The target is an RNA polymerase sigma factor 70 region 4 type 2 domain-containing protein from Holdemanella.

Target sequence: MIMRIIVLAKLKTTNLIKEVVYINKANRLKEVRPNDALILIKSVGLRKKYEQVLIMRYVYDMSCTEIADALHMEAQTIRNRVCKARKMFDKYVSNL

Starting nanobody, numbered sequentially along the chain: QVQLVESGGGLVQAGGSLRLSCAASGFTDRILKMGWYRQAPGKEREFVAAIISVGGDTYYADSVKGRFTISRDNAKNTVYLQMNSLKPEDTAVYYCAVERARRRGSSEPHLYWGQGTQVTVSS

Modelled complex:
Amino acid sequence: MIMRIIVLAKLKTTNLIKEVVYINKANRLKEVRPNDALILIKSVGLRKKYEQVLIMRYVYDMSCTEIADALHMEAQTIRNRVCKARKMFDKYVSNL
Amino acid sequence: QVQLVESGGGLVQAGGSLRLSCAASGFTDRILKMGWYRQAPGKEREFVAAIISVGGDTYYADSVKGRFTISRDNAKNTVYLQMNSLKPEDTAVYYCAVERARRRGSSEPHLYWGQGTQVTVSS
Repeated sequence: MIMRIIVLAKLKTTNLIKEVVYINKANRLKEVRPNDALILIKSVGLRKKYEQVLIMRYVYDMSCTEIADALHMEAQTIRNRVCKARKMFDKYVSNL
Repeated sequence: QVQLVESGGGLVQAGGSLRLSCAASGFTDRILKMGWYRQAPGKEREFVAAIISVGGDTYYADSVKGRFTISRDNAKNTVYLQMNSLKPEDTAVYYCAVERARRRGSSEPHLYWGQGTQVTVSS
């Protein structure tokens, strides 16, 4: 059975949630409240540059182009970084 | 709406130090970048320093590198500019600036300015 990752994160920072959302890939972070997504992303323990782009992408709901503009970087560099960060996140949640 | 309140300006002798503060209030969710610009009489407004809210990356104009330090209070939406080794050329009105990440479909402004605080460095 899939671990109840999002329920644990919500218990630490917010009230109990009646409905459990299984997070098994980074794309599903859009299905939860921004604060809950933030807590889950931080729980992974990624290097700063990867955590940064996941927060910008999934908590701030920014496109890779918007992130690149904000960080004064090339859009393709940000796309690659987000892709790698998502793979790390997916591996983390699959091993819980 | 984001409101910005600067403080800490004043008159100081060359070689001295000042610390500017800027507190952001109002709709402060999604603050992306906070920073400082300055404008001397008869000149265009120029970039001084910025800090990225997520991750804390900092950027400096070459003219202030090594003398000025930008920082942010993690518990507040407040940014500071520590200005050391001040020179007469640093004399200007210093403006706090905040960039908010846009919401999709929103027409609200993403860039906000304070009213400025005067810094005067005497010889």

All structures here are predicted, and every verdict on binding is computed from those models rather than measured.

The first mutant, R30K with Y59H, is a poorer predicted binder than the starting design, which remains the running best. In CDR1, arginine 30 lies against target Y60 and hydrogen-bonds to its backbone, whereas lysine only grazes target V59 and Y60. In CDR2, histidine 59 still meets target H72 but lacks the tyrosine's hydrogen bond to the backbone of target L71. Binder K33 also loses its bond to target H72. With both loops giving something up, neither swap can be singled out.

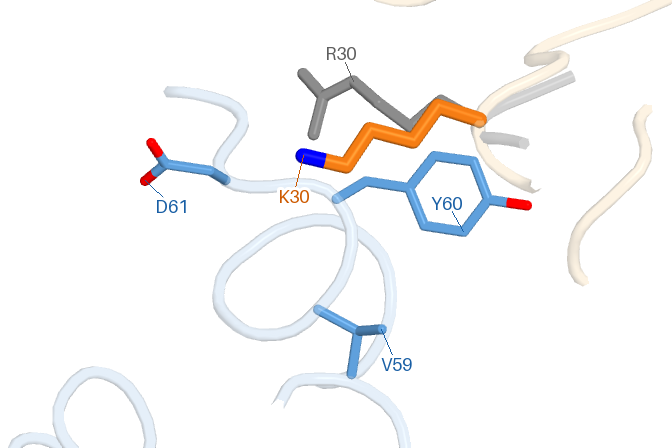
R30K beside target V59, Y60 and D61, with the old side chain in gray, the new one in orange and target residues in blue. Here and below, any dashes link polar atoms that lie close in one sampled model; some don't hold up in repeat predictions, and the text doesn't count them.

Pairing L32G with V54Q is predicted to weaken binding greatly, and the nanobody can no longer be placed reliably. In the running best, L32 in CDR1 rests on target Y60, M62 and A70, while V54 in CDR2 sits among target Q52, I55, M56 and Y60. Both patches are largely nonpolar, so removing one side chain and making the other longer and polar probably sacrifices hydrophobic packing.

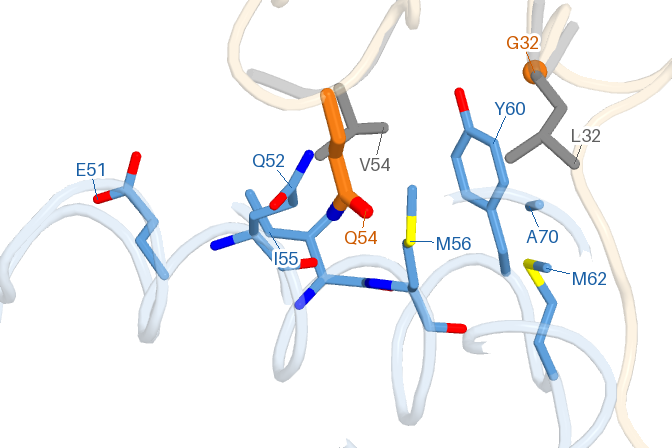
V54Q and L32G, overlaid on the earlier pose, among target Q52, I55, M56, Y60, M62 and A70.

With R30D and L32Y, predicted affinity falls steeply, and no dependable binding mode emerges. Aspartate may be too short to reproduce the arginine's contact with target Y60, and it brings negative charge near target D61. Tyrosine, meanwhile, asks the leucine's site to accept a much larger group.

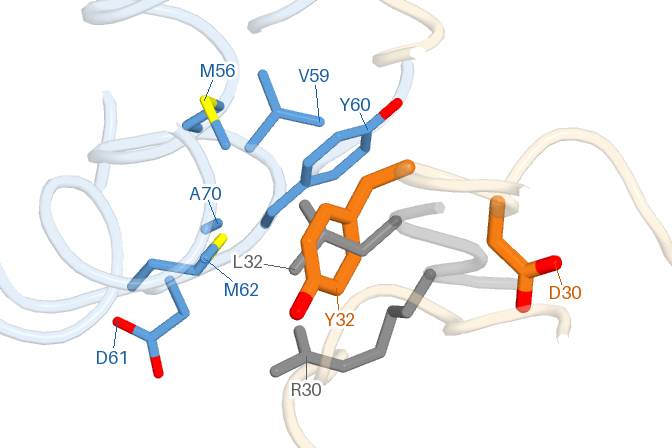
L32Y and R30D with target V59, Y60, D61, M62 and A70.

The CDR2 swaps S53V and D57N are computed to be favorable, and both enter the running best. Serine 53 has no consistent partner, while valine just reaches target Y60. Asparagine 57 keeps the aspartate's hydrogen bond to target Q52 without the charge, and binder K33 loses its bond to target H72. These contacts hardly explain the gain, though a β-branched valine might help set the shape of the loop.

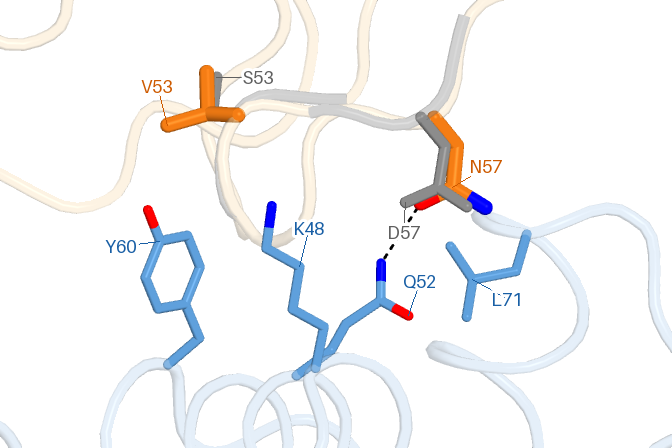
D57N and S53V near target K48, Q52, Y60 and L71.

On this new background, L32Y with A101I is expected to be a weaker binder. Tyrosine 32 reaches the same target residues as leucine: Y60, M62 and A70. In CDR3, alanine 101 contacts target Y60 and M62, but the larger isoleucine retains only M62. The hydrogen bond from the backbone of binder I31 to target Y60 also disappears, suggesting that extra bulk disturbs the fit around that ring.

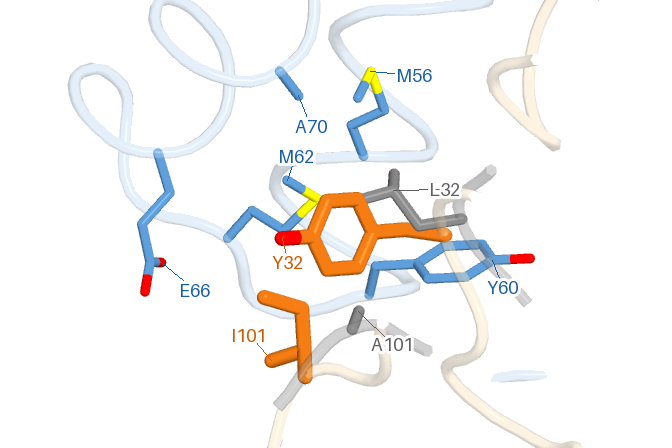
L32Y and A101I alongside target M56, Y60, M62, E66 and A70.

Introducing D29F and R30F in CDR1 is predicted to strengthen binding, and this mutant becomes the running best. Phenylalanine 30 gives up the arginine's hydrogen bond to the target backbone but spreads across target P34, V59 and Y60, a nonpolar surface suited to a ring. Position 29 makes no lasting contact before or after. The visible change is therefore at 30, although an indirect contribution from 29 is quite possible.

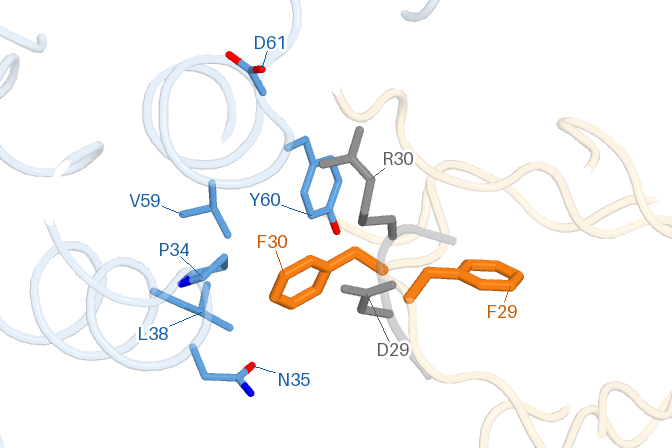
R30F and D29F with target P34, N35, L38, V59 and Y60.

G55N with R103M gives a much poorer predicted binder, whose position on the target is uncertain. Neither original residue makes much contact: binder G55 brushes target Q52, and binder R103 brushes target Y60. One possibility is that the CDR2 turn needs the small size or backbone freedom of glycine.

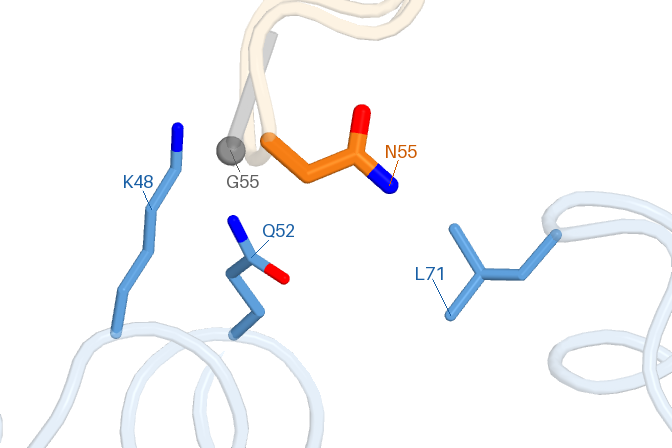
G55N near target K48, Q52 and L71.

Combining N57F and Y59W is computed to be strongly unfavorable. Phenylalanine 57 cannot make the asparagine's hydrogen bond to target Q52 and only skims target L71. Tryptophan 59 still covers target L71 and H72, trading a hydrogen bond to the L71 backbone for one to H72, and binder K33 gains contact with target A70. Since position 59 stays well engaged, the loss of a small polar residue at 57 seems the likelier problem.

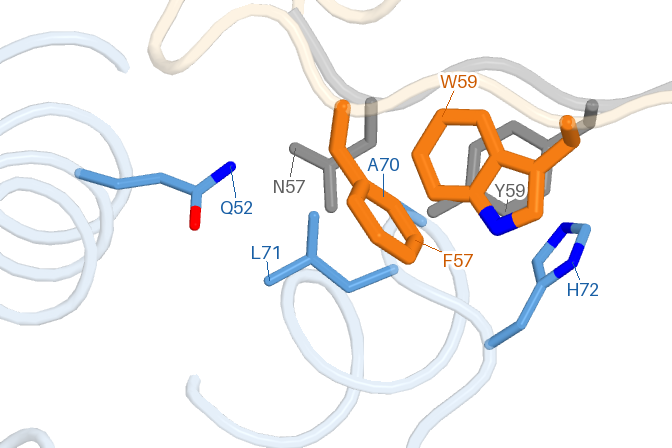
Y59W and N57F beside target Q52, A70, L71 and H72.

Predicted affinity falls sharply with L32D and R102N, and the model offers no trustworthy arrangement of the complex. Aspartate would put a charge where leucine meets target Y60, M62 and A70, and burying a carboxylate is usually costly. In CDR3, binder R102 lies against target E66 and forms a salt bridge with it, which neutral asparagine cannot replace.

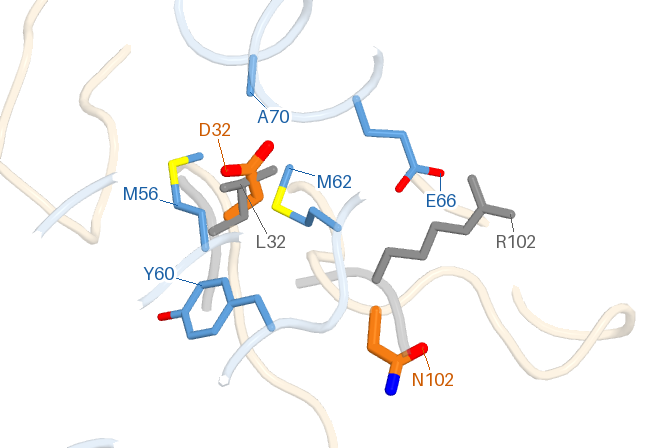
L32D and R102N with target M56, Y60, M62, E66 and A70.

The mutant carrying I31T and G55S is expected to be a far weaker binder, and its placement is unreliable. Binder I31 bonds to target Y60 through its backbone, which threonine could in principle do too. Serine adds only a small side chain near target Q52. The known contacts leave the size of the loss unexplained, but a change in either loop's conformation is plausible.

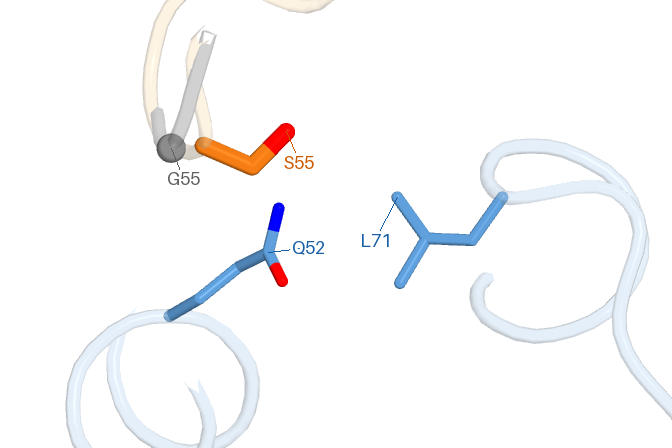
G55S, superimposed on the earlier pose, beside target Q52 and L71.

N57T together with R103Y is predicted to weaken binding substantially. Threonine 57 preserves the hydrogen bond to target Q52, and tyrosine 103 loses only the arginine's glancing contact with target Y60. Such small changes do not account for the result, but they do show that keeping the Q52 bond is no guarantee of a good prediction.

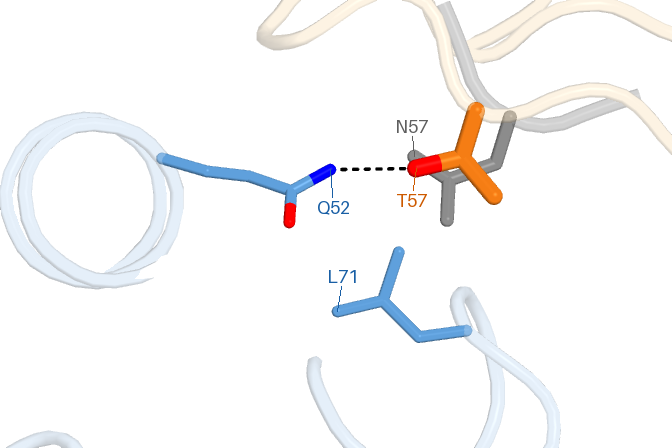
N57T next to target Q52 and L71.

Swapping in I52Y and R104A produces a much poorer predicted binder with no well-defined docking. Binder I52 in CDR2 leans on target L71, an aliphatic pairing that may leave too little room for tyrosine. Binder R104 is only marginally in touch with target D61 in the running best, though alanine would also remove any longer-range attraction to that acid.

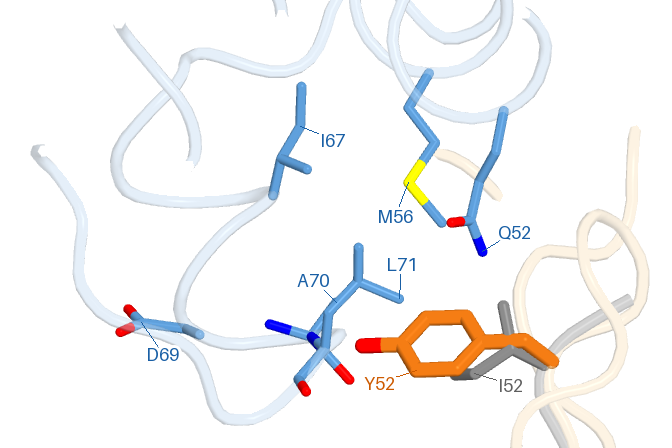
I52Y, placed on the earlier pose, among target Q52, M56, I67, A70 and L71.

I31P with G55Q is computed to be highly unfavorable, again leaving the complex unresolved. Proline restricts the backbone and removes its amide hydrogen just where CDR1 bonds to target Y60. Glutamine replaces the glycine near target Q52. Every mutant lacking that glycine has fared badly, which suggests it matters, although each carries a second swap.

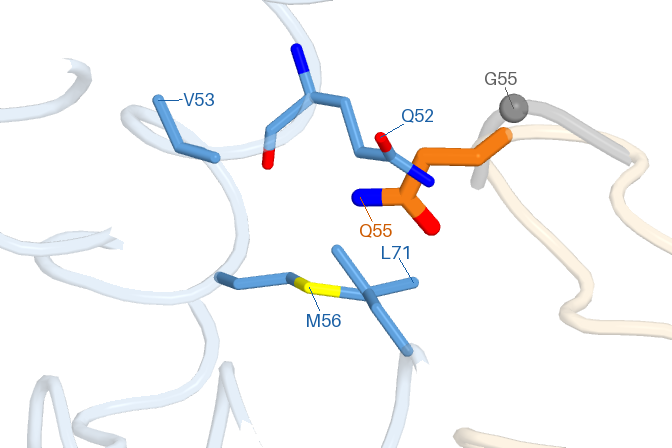
G55Q, overlaid on the earlier pose, with target Q52, V53, M56 and L71.

Y59W paired with R102Q leaves predicted affinity about the same, so the running best stands. Tryptophan 59 maintains packing against target L71 and H72 without the tyrosine's hydrogen bond. Glutamine 102 forfeits the salt bridge to target E66 and merely grazes target Y60. Binder I31 loses its backbone bond to that tyrosine, while binder K33 gains packing and a hydrogen bond at target A70. Tryptophan is thus tolerable here, adding to the suspicion that N57F caused the earlier loss.

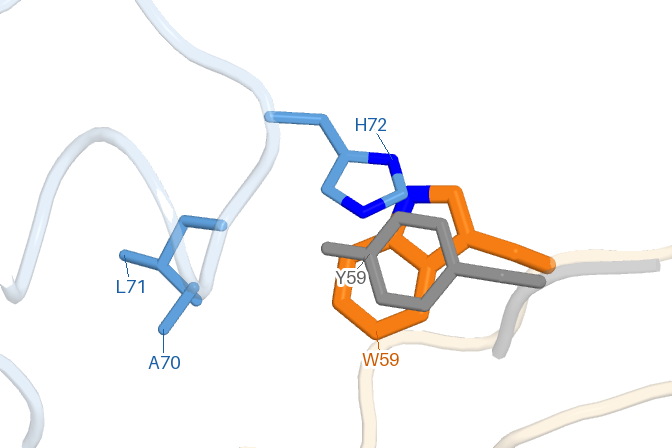
Y59W against target A70, L71 and H72.

Restoring two starting residues with F30R and N57D is computed to be roughly neutral, and neither is carried forward. Arginine 30 contacts target V59 and Y60, exchanging the ring's contact with target P34 for a hydrogen bond to target N35. Aspartate 57 still bonds to target Q52. Unless the two swaps offset each other, the less conspicuous S53V and D29F may have contributed more to the earlier gains than their contacts imply.

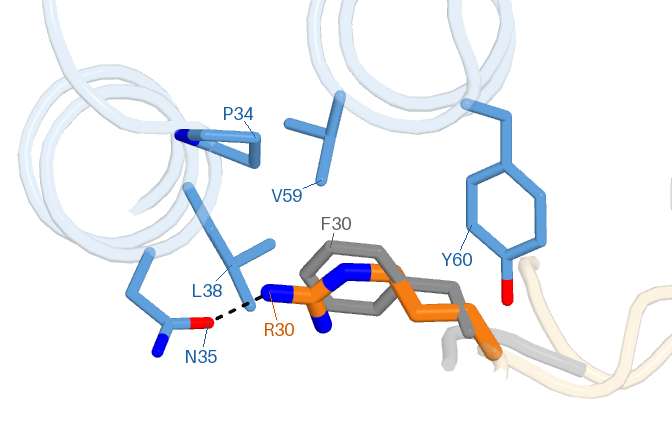
F30R among target P34, N35, L38, V59 and Y60.

With Y59L and R103T, predicted affinity falls. Leucine 59 holds on to target H72 but loses both the packing and the hydrogen bond at target L71, and threonine 103 has no regular partner where arginine brushed target Y60. Binder F30 picks up target L38, while binder I31 loses its bond to target Y60. Leucine may simply lack the breadth to span L71 and H72.

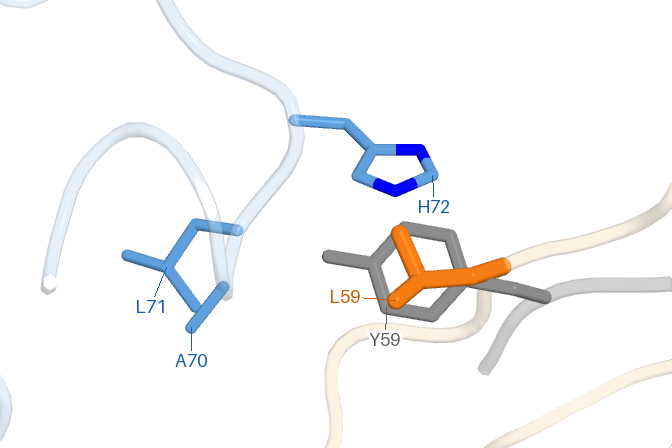
Y59L beside target A70, L71 and H72.

V54T and Y59T together make a poorer predicted binder. Threonine 54 has nearly the shape of valine and keeps the backbone hydrogen bond to target Q52, yet its packing shrinks from target Q52, I55 and Y60 to Y60 alone, perhaps because a hydroxyl suits this site less than a methyl. Threonine 59 loses target L71 and scarcely reaches H72. The backbone bond from binder I31 is also gone.

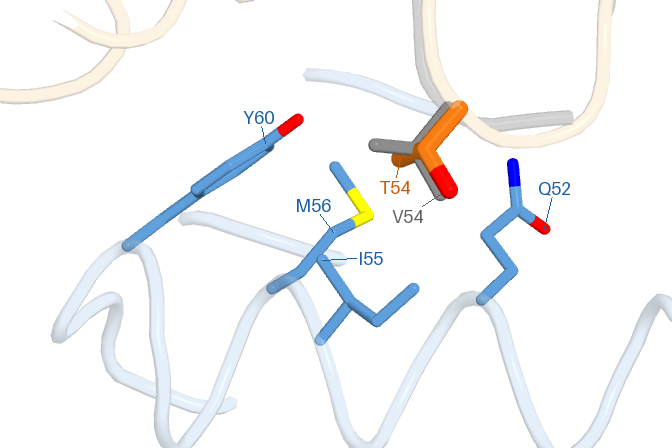
V54T with target Q52, I55, M56 and Y60.

V54M, again with Y59T, is expected to be a much weaker binder than the running best. Methionine 54 retains the backbone bond and contacts target Q52 and I55, but loses target Y60. Threonine 59 now hydrogen-bonds to target H72, binder F30 gains target L38, and the binder I31 bond is lost. Because this mutant differs from the previous one only at 54, methionine appears less acceptable there than threonine, probably because the site prefers a compact, branched shape.

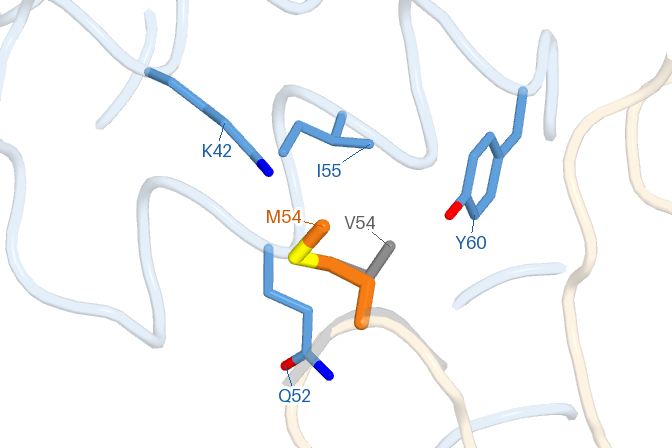
V54M near target K42, Q52, I55 and Y60.

The combination of I52V and Y59F is predicted to strengthen binding and becomes the running best. Valine 52 still meets target L71 with one carbon fewer. Phenylalanine 59 covers target L71 and H72 without the tyrosine's hydrogen bond, suggesting that the ring matters more than the hydroxyl. Binder K33 now rests on target A70 and bonds to its backbone. Trimming these side chains may let the surfaces settle together, though their separate contributions are unknown.

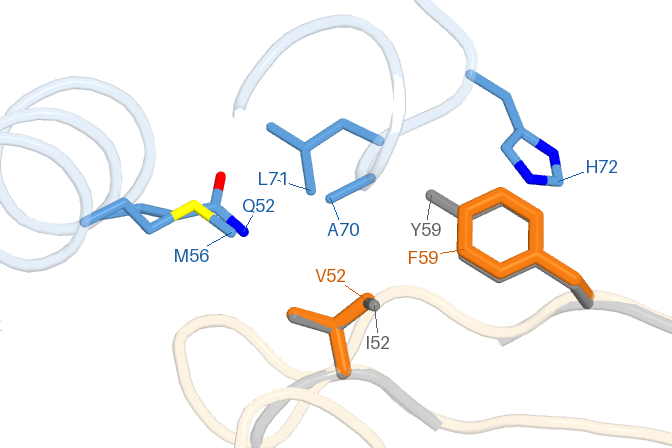
Y59F and I52V alongside target Q52, M56, A70, L71 and H72.

That mutant is the best design overall and a far better predicted binder than the start, with a confidently modelled interface. It carries D29F, R30F, I52V, S53V, D57N and Y59F.

Final sequence: QVQLVESGGGLVQAGGSLRLSCAASGFTFFILKMGWYRQAPGKEREFVAAIVVVGGNTFYADSVKGRFTISRDNAKNTVYLQMNSLKPEDTAVYYCAVERARRRGSSEPHLYWGQGTQVTVSS

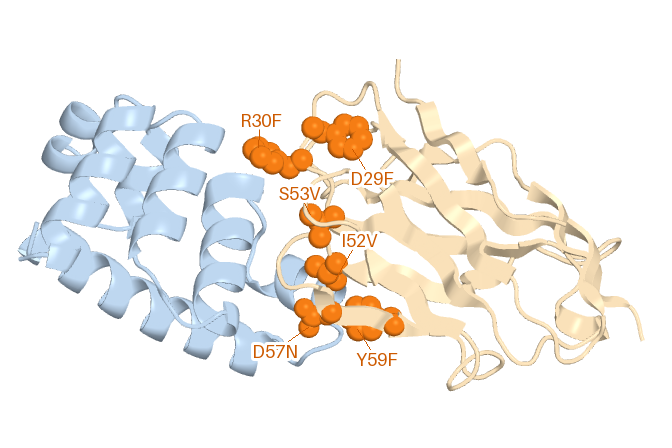
The final complex, with the target in pale blue, the binder in pale orange and side chains that differ from the start as orange spheres.

The predictions favor a binder that surrounds target Y60 with closely fitted nonpolar side chains: leucine at 32 and alanine at 101, both also meeting target M62, and valine at 54, reaching target Q52 and I55. Phenylalanine at 30 extends this patch to target P34 and V59, although arginine appears workable too. At target L71 and H72, they favor a modest aliphatic residue at binder position 52 and a broad aromatic ring at 59, with no need for a hydroxyl. Binder F29 and V53 are worth retaining despite making little direct contact.

The modelled hydrogen bonds rely heavily on main-chain atoms. The backbones of binder I31, V54 and G55 engage target Y60, Q52 and K48 respectively, and binder K33 engages the backbone of target A70. Asparagine or aspartate at binder position 57 adds a bond to target Q52. Since the swaps came in pairs, the cautions are inferences, but the predictions argue against glycine, charge or extra bulk at 32, a polar or long side chain at 54, any replacement of glycine 55, large rings at 52 or 57, and smaller side chains in place of the ring at 59.